Fitting an antibody Fv to a Rieske domain

How can an antibody cover exposed aromatic rings while also satisfying the histidines, carboxylates and backbone groups among them? That is the problem at this loop-rich site on a Rieske domain-containing protein from a Pelagibacterales bacterium. All structures and outcomes here come from computation, and none from experiment.

Target: MIKKKIGTINELDKNNQFSRWVNDHDILIYKHDNKIEAISNICPHFGGPIGYHEIKIVDNKPVFTCLWHNLQFCIKSGECTTHNNLKLRKYNVEVEDEAIFVYIN

Starting Fv: VH: EVQLVESGGGLVRPGRSLRLSCTVSGFTFSDYYMSWVRQAPGKGLEWISFIGDKFVGGTKEYAASVKGRFTISRDDSKNIAYLQMNSLKTEDTAVYYCTRWGKPTEKNPFARGMDVWGQGTTVTVSS VL: DIQMTQSPSSLSASVGDRVTITCRTSQDISKRLAWYQQKPGKAPKLLIFDASKLHTGVPSRFSGSGSGTVFTLTISSLQPEDFAAYYCQQNFGPPVTFGQGTRLEIK

Backbone model:
């Protein structure tokens, strides 16, 4: 596991999100329930961005929605809620002062 | 050999309709996303429509310039994609290309763009 | 909609020259960009995908780079068959958009 600085808290947009390319990973950083979390920004079906739309609540689950075909992914588990056998990778995050770090391998 | 062959182009008056066909071969058609892209004389490329694969149920998208007038469809059993063009305007005059989208892989996770193109079919809309 | 602006719109160059074409996007698209070559009277051909990956059969003198909002296509030593139009295209999402094109002419 390699620790990489991916950004700062000030880079979160009005939807509490930003994404960044780091070492061959397109990673979506988001704030939800006062926690900073990280998930893949690459839809496993066709490679579309996951963090274009704000988080929606669908059937009491917060989800990301892929821009291309509206595939939905649970923000907590990364599992696709609309289709079987698709999952987004979650990344471990640390926040030190205003700096956001992710662990990638 | 992967091939896309467009047909159905021609000369039509404004307000009329045409249907373009794209016959595909050499690959499992239902696994691939397809588009139509047009090019007006002396102009650049314009994407006009997209139809998804079997996995996403053939979802469709359109450029604003054709939305409500053009309909993309596919018949996977016949290996044919279609573009129904209604209410044609003179600005629809172009060469129309059928295209196949390359699929992502583990090493290349984004869409590969349009990796196969047909030869094009010409549509001329004039009085 | 994602706007794609190519520069220059046209240029003249000699065989053996190094040529660079730039594509700028109106928003961050990560590496979701493709490049196409189109010769007169012919359909476009895919050159580069994922901003920097060569499509099968494309000569190694072509290269792509960039991420985010600025991308480049480079031809390291121009050959006679490279005089063509070049288009960038975003793969971020629909509506799919192309750059306006760059026409590369022989000097």
């Amino acid at each position: 596991m390699i620790k990489k600085k991916i950004g700062t808290i000030n880079e979160l947009d009005k939807n509490n999100q930003f994404s960044r390319w780091v070492n061959d990973h397109d990673i979506l950083i988001y704030k939800h329930d006062n926690k900073i979390e990280a998930i893949s920004n690459i839809c496993p079906h066709f490679g579309g961005p996951i963090g274009y739309h704000e988080i929606k609540i669908v059937d009491n689950k917060p989800v990301f929605t892929c821009l291309w075909h509206n595939l939905q992914f649970c923000i907590k588990s990364g599992e696709c809620t609309t289709h079987n056998n698709l999952k987004l990778r979650k990344y471990n995050v640390e926040v030190e002062d205003e700096a956001i770090f992710v662990y990638i391998n | 050999e992967v091939q896309l062959v467009e047909s159905g182009g021609g000369l039509v008056r404004p307000g009329r309709s045409l249907r373009l066909s794209c016959t595909v071969s050499g690959f499992t058609f239902s696994d691939y996303y397809m588009s139509w892209v047009r090019q007006a004389p002396g102009k650049g490329l314009e994407w006009i429509s997209f139809i998804g694969d079997k996995f996403v149920g053939g979802t469709k998208e359109y450029a604003a310039s054709v939305k409500g007038r053009f309909t993309i469809s596919r018949d996977d059993s016949k290996n044919i994609a279609y573009l129904q063009m209604n209410s044609l305007k003179t600005e629809d005059t172009a060469v129309y290309y059928c295209t196949r989208w390359g699929k992502p892989t583990e090493k290349n996770p984004f869409a590969r763009g349009m990796d196969v193109w047909g030869q094009g079919t010409t549509v001329t809309v004039s009085s | 909609d994602i706007q794609m602006t190519q520069s220059p719109s046209s240029l003249s160059a000699s065989v053996g020259d190094r040529v660079t074409i730039t594509c700028r996007t109106s928003q961050d698209i990560s590496k979701r960009l493709a490049w196409y070559q189109q010769k007169p009277g012919k359909a476009p051909k895919l050159l580069i995908f994922d901003a920097s990956k060569l499509h099968t059969g494309v000569p190694s003198r072509f290269s792509g780079s960039g991420s985010g909002t600025v991308f480049t296509l480079t031809i390291s030593s121009l050959q006679p068959e490279d005089f063509a139009a070049y288009y960038c295209q975003q793969n971020f999402g629909p509506p799919v958009t192309f750059g306006q094109g760059t026409r590369l002419e022989i000097k």

Numbering is sequential along each chain. Binder residues are labelled heavy-chain or light-chain, and contact partners belong to the target. Initially, the heavy chain surrounds His45, Phe46 and His69, the light chain meets Asp26, Pro49 and Tyr52, and both reach Trp21 and Trp68. Each variant is built on the working design, the best so far.

Under heavy-chain Gly102→Asp and light-chain Gly93→Asn, predicted affinity moves downward. In CDR-H3, the aspartate gives up glycine's faint contact with Phe46, while the CDR-L3 asparagine settles against Leu67. Light-chain Val96 leaves Trp68, and light-chain Ser30 loses its hydrogen bond to Asp26. Polar side chains may suit these nonpolar neighbours poorly.

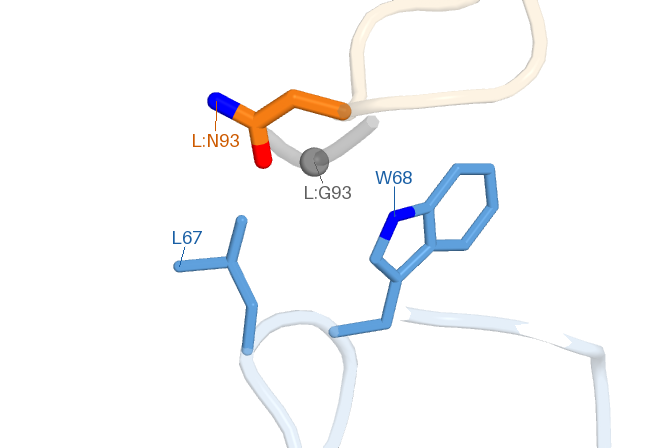
Light-chain Gly93→Asn beside Leu67 and Trp68, with the old side chain gray, the new one orange and target residues blue. Each close-up shows one of several predicted models, with close polar atoms joined by dashes; the description keeps to bonds found in a majority of the models.

Heavy-chain Phe110→Tyr with light-chain Arg32→Lys renders the binder less potent in the prediction. The CDR-H3 tyrosine adds a hydrogen bond to the Asp24 backbone. In CDR-L1, arginine forms a salt bridge with Asp26, bonds to the Asn41 and Gly47 backbones and lies against Pro49, but lysine keeps only the Gly47 bond. Positive charge alone probably cannot replace the branched guanidinium group.

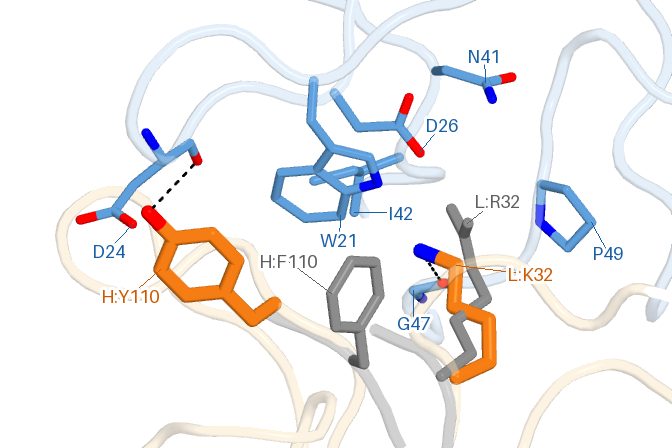
Light-chain Arg32→Lys and heavy-chain Phe110→Tyr near Trp21, Asp24, Asp26 and Gly47.

Swapping in heavy-chain Phe50→Lys and light-chain Arg32→Thr leaves a much weaker predicted binder, with no reliable placement on the target. Lysine presumably brings charge to where a CDR-H2 ring met Trp68, and threonine seems too short for arginine's network.

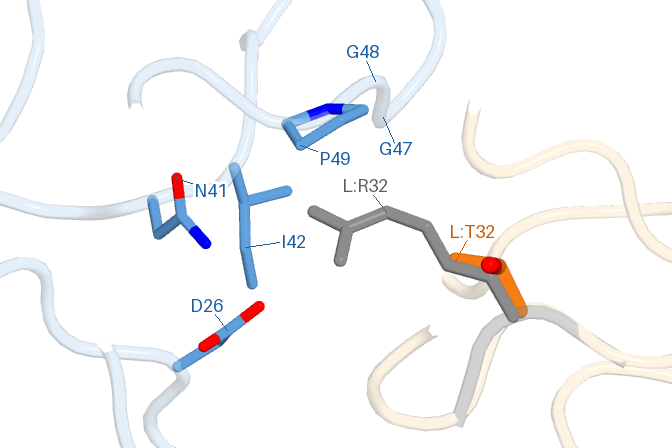
Light-chain Arg32→Thr, overlaid on the earlier pose, near Asp26, Asn41 and Gly47.

Between heavy-chain Lys107→Glu plus Phe110→Ala and the working design, the computed advantage goes to the variant, which is carried forward. Neither lysine nor glutamate touches the target steadily. Alanine keeps Trp21 but releases Ile42 and Gly47, while heavy-chain Ala111 gains a backbone hydrogen bond to Gly47. Removing the ring may let CDR-H3 settle differently, though the charge reversal could also contribute.

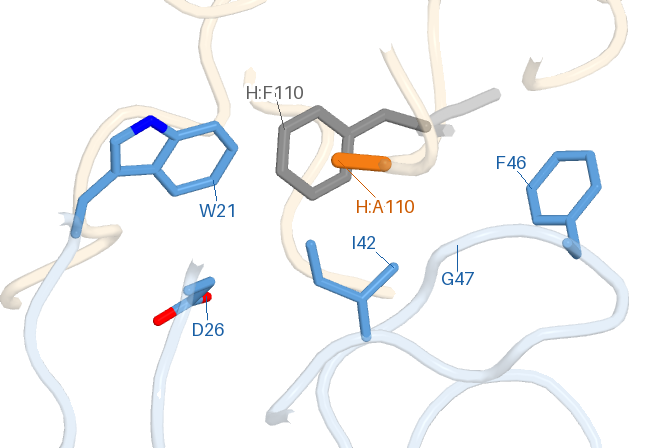
Heavy-chain Phe110→Ala beside Trp21, Ile42 and Gly47.

Introduced into the working design, heavy-chain Tyr33→Met, Phe50→Leu and Phe55→Tyr produce no net change in predicted binding and are set aside. In CDR-H1, methionine trades hydrogen bonds to His45 and His69 for contact with Trp68, which leucine also still touches. The CDR-H2 tyrosine adds Leu71 and hydrogen bonds to His83 and Asn84, but heavy-chain Ala111 loses its Gly47 bond. Gains and losses may cancel.

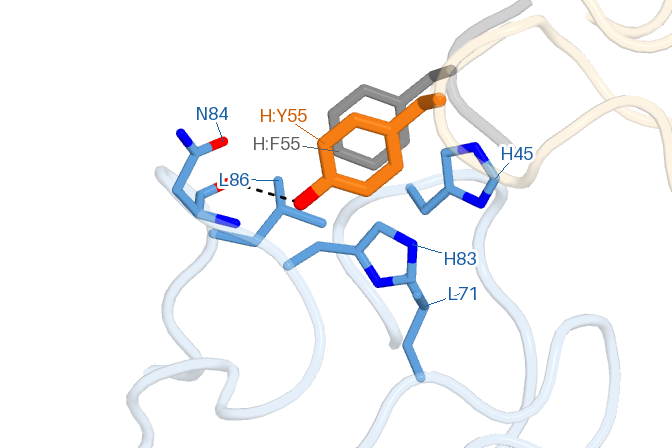
Heavy-chain Phe55→Tyr among His45, Leu71, His83, Asn84 and Leu86.

Against the target, the variant with heavy-chain Val56→Ile, heavy-chain Glu107→Lys and light-chain Phe92→His is predicted to perform far worse. Isoleucine in CDR-H2 loses His69, histidine in CDR-L3 loses Tyr52 and Leu67, and the restored lysine makes no stable contact. Heavy-chain Trp101 also leaves Trp68, so thinner packing in several places may be responsible.

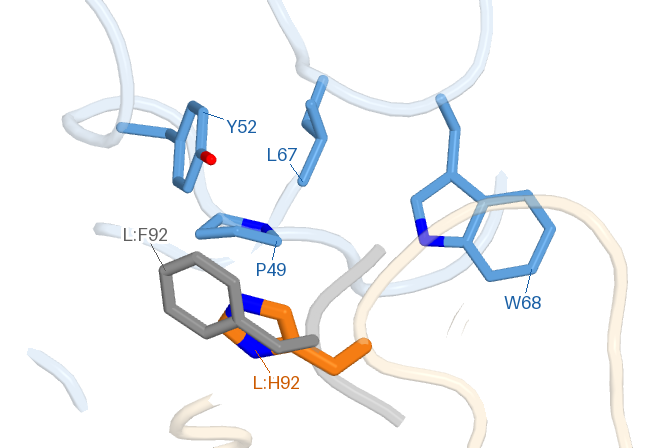
Light-chain Phe92→His near Pro49, Tyr52, Leu67 and Trp68.

Under heavy-chain Asp53→Gln and light-chain Arg32→Phe, computed affinity falls steeply, and no dependable complex emerges. The original CDR-H2 aspartate hydrogen-bonds to His45, a fit that longer, neutral glutamine may disturb. Phenylalanine cannot supply arginine's polar bonds.

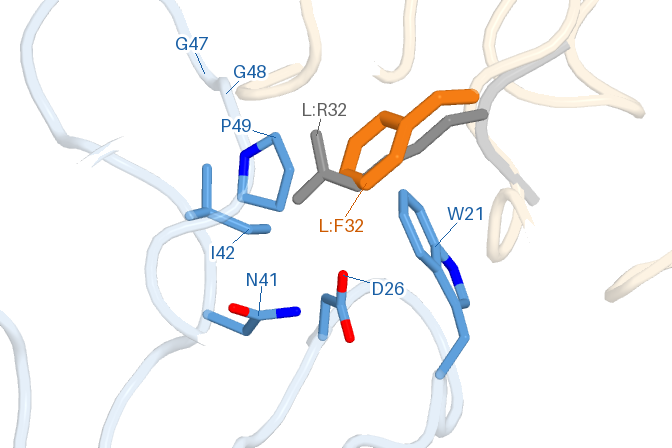
Light-chain Arg32→Phe, overlaid on the earlier pose, near Trp21, Asp26, Asn41 and Gly47.

Heavy-chain Phe55→Ser with light-chain Ser30→Tyr renders the binder far less potent in the model, its position uncertain. Serine is probably too small to span His45, His83 and Leu86, while tyrosine may crowd a CDR-L1 position that only grazed Trp21 and Asp26.

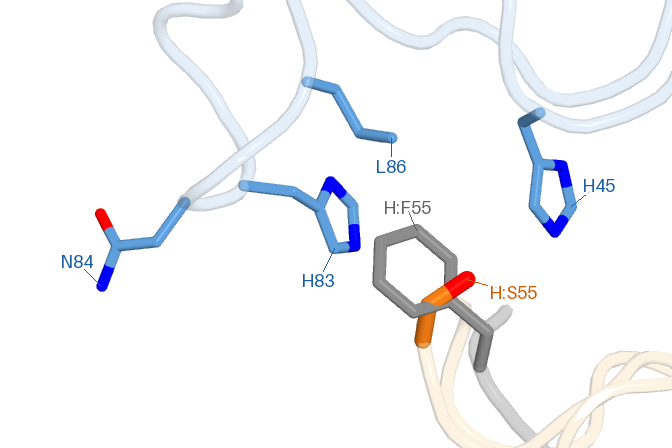
Heavy-chain Phe55→Ser near His45, His83 and Leu86.

Swapping in light-chain Arg32→Glu and Phe92→Leu is expected to leave a much weaker binder, again without a trustworthy pose. Glutamate would face Asp26 with a like charge, a plausible cause. Leucine replaces the ring lying on Pro49, Tyr52 and Leu67, with unknown effect of its own.

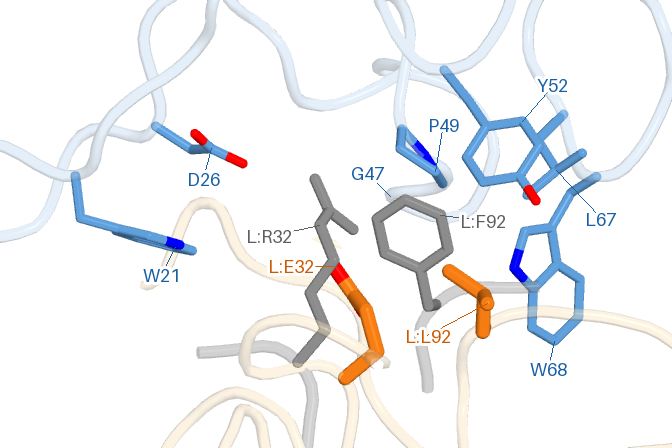
Light-chain Arg32→Glu and Phe92→Leu near Asp26, Pro49, Tyr52 and Leu67.

Heavy-chain Tyr33→Ser plus light-chain Phe92→Met versus the working design gives the predicted advantage to the variant, and both mutations are kept. Serine lets go of His45 but retains Phe46 and the hydrogen bond to His69, suggesting that a small polar group suffices. Methionine holds Pro49 and Tyr52 without Leu67, and light-chain Gln27 gains a hydrogen bond to Tyr52.

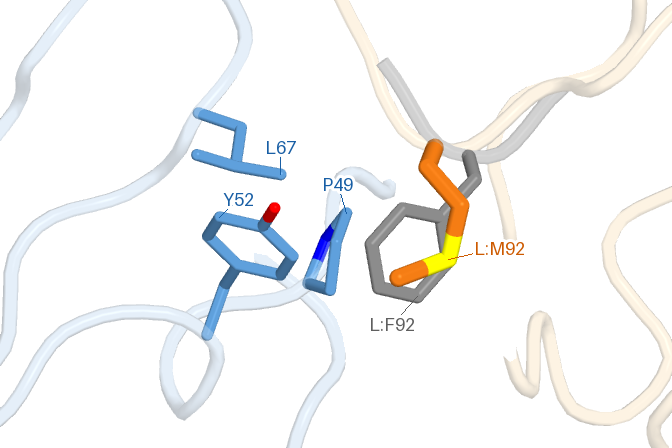
Light-chain Phe92→Met beside Pro49, Tyr52 and Leu67.

Introduced together, heavy-chain Val56→Gly, heavy-chain Pro109→Ala and light-chain Lys31→Leu produce a loss in predicted binding. Glycine scarcely reaches His45 and His69, and alanine in CDR-H3 only brushes Ile42, all previously well contacted. Leucine meets Trp21 as lysine did. New contacts from heavy-chain Thr59 to His69 apparently fail to compensate.

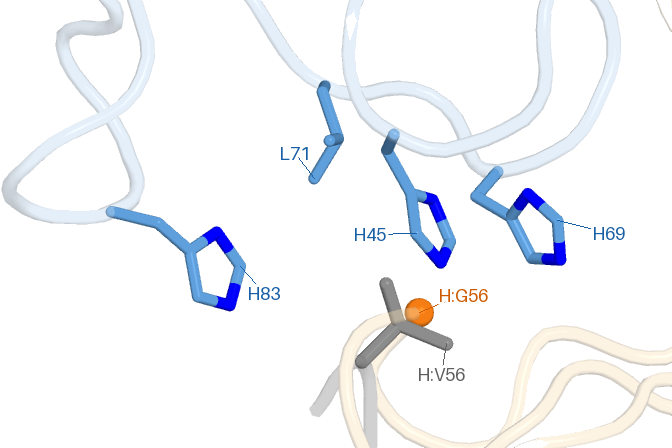
Heavy-chain Val56→Gly near His45 and His69.

The variant with heavy-chain Ser33→Asp, heavy-chain Gly102→Pro and light-chain Met92→Phe performs better in the prediction and becomes the working design. Aspartate keeps serine's contacts, perhaps accepting the His69 hydrogen bond more readily, and phenylalanine recovers Leu67. Proline has no lasting target contact but may stiffen CDR-H3, where heavy-chain Pro104 now reaches His45.

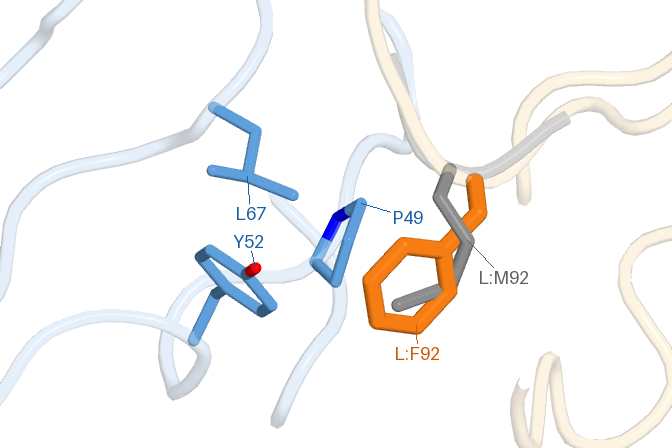
Light-chain Met92→Phe beside Pro49, Tyr52 and Leu67.

Under heavy-chain Gly52→Ile, heavy-chain Val56→Ile and light-chain Arg32→Phe, modelled affinity drops sharply. The first isoleucine presses against His69, while the second exchanges His69 for Leu71 and His83. Phenylalanine lies against Trp21, Ile42, Gly48 and Pro49, but the salt bridge and both backbone bonds vanish. Extra nonpolar contact seems a poor substitute.

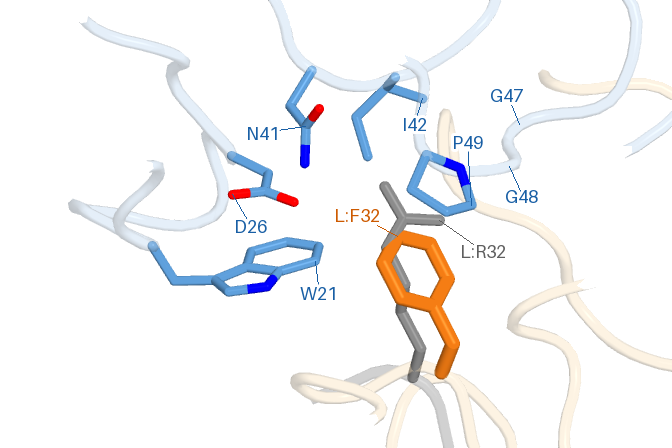
Light-chain Arg32→Phe among Trp21, Asp26, Ile42, Gly48 and Pro49.

Heavy-chain Gly52→Pro, Thr59→Phe and Ala111→Ile render the binder neither more nor less potent by prediction and are not kept. Proline meets His69, phenylalanine merely skims Asn70, and isoleucine adds Gly48 and Trp68 while preserving the Gly47 backbone bond. The contacts do not explain why the added packing brings no gain.

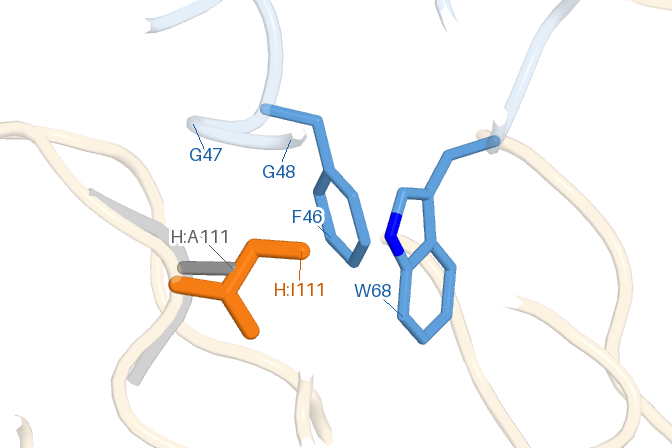
Heavy-chain Ala111→Ile beside Phe46, Gly47, Gly48 and Trp68.

Swapping in light-chain Ser30→Asn and Phe92→Gln leaves an about equally good predicted binder, so the working design stands. Asparagine gains Trp21 packing and a hydrogen bond to Asp26. Glutamine loses Tyr52 and Leu67 but keeps Pro49 and the backbone bond to Trp68. The two effects may offset each other.

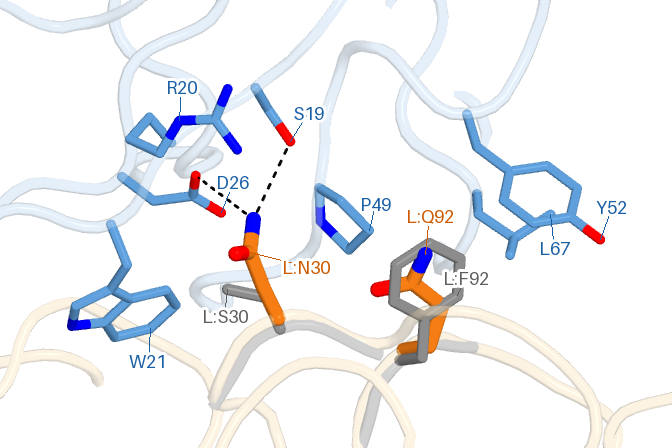
Light-chain Phe92→Gln and Ser30→Asn near Trp21, Asp26, Pro49 and Tyr52.

The best design carries heavy-chain Tyr33→Asp, Gly102→Pro, Lys107→Glu and Phe110→Ala with the original light chain. Its interface is modelled confidently, and its predicted binding is far better than the start's.

Final Fv: VH: EVQLVESGGGLVRPGRSLRLSCTVSGFTFSDYDMSWVRQAPGKGLEWISFIGDKFVGGTKEYAASVKGRFTISRDDSKNIAYLQMNSLKTEDTAVYYCTRWPKPTEENPAARGMDVWGQGTTVTVSS VL: DIQMTQSPSSLSASVGDRVTITCRTSQDISKRLAWYQQKPGKAPKLLIFDASKLHTGVPSRFSGSGSGTVFTLTISSLQPEDFAAYYCQQNFGPPVTFGQGTRLEIK

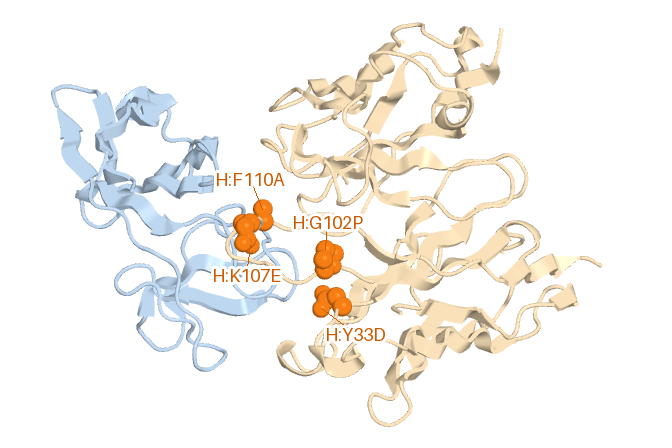
The final complex, with the target pale blue, the binder pale orange and side chains differing from the start as orange spheres.

Although no mutation is tested alone, the predictions most consistently favor light-chain Arg32, linking Asp26 to the Asn41 and Gly47 backbones. Every variant replacing it fares worse. Around His45 and His69, they favor a small hydrogen-bonding residue at heavy-chain 33, aspartate at 53, an aromatic ring at 55 and valine at 56. Trp68 is covered by heavy-chain Phe50 and Trp101 and light-chain Pro94 and Val96. Light-chain 92 suits phenylalanine or methionine against Pro49 and Tyr52, with glutamine tolerated alongside light-chain Asn30.

In CDR-H3, the predictions favor prolines at heavy-chain 102 and 109, alanine at 110 and a backbone bond from 111 to Gly47. They argue against negative charge facing Asp26, stripping the side chains at heavy-chain 55 or 56, and trading polar bonds for hydrophobic bulk.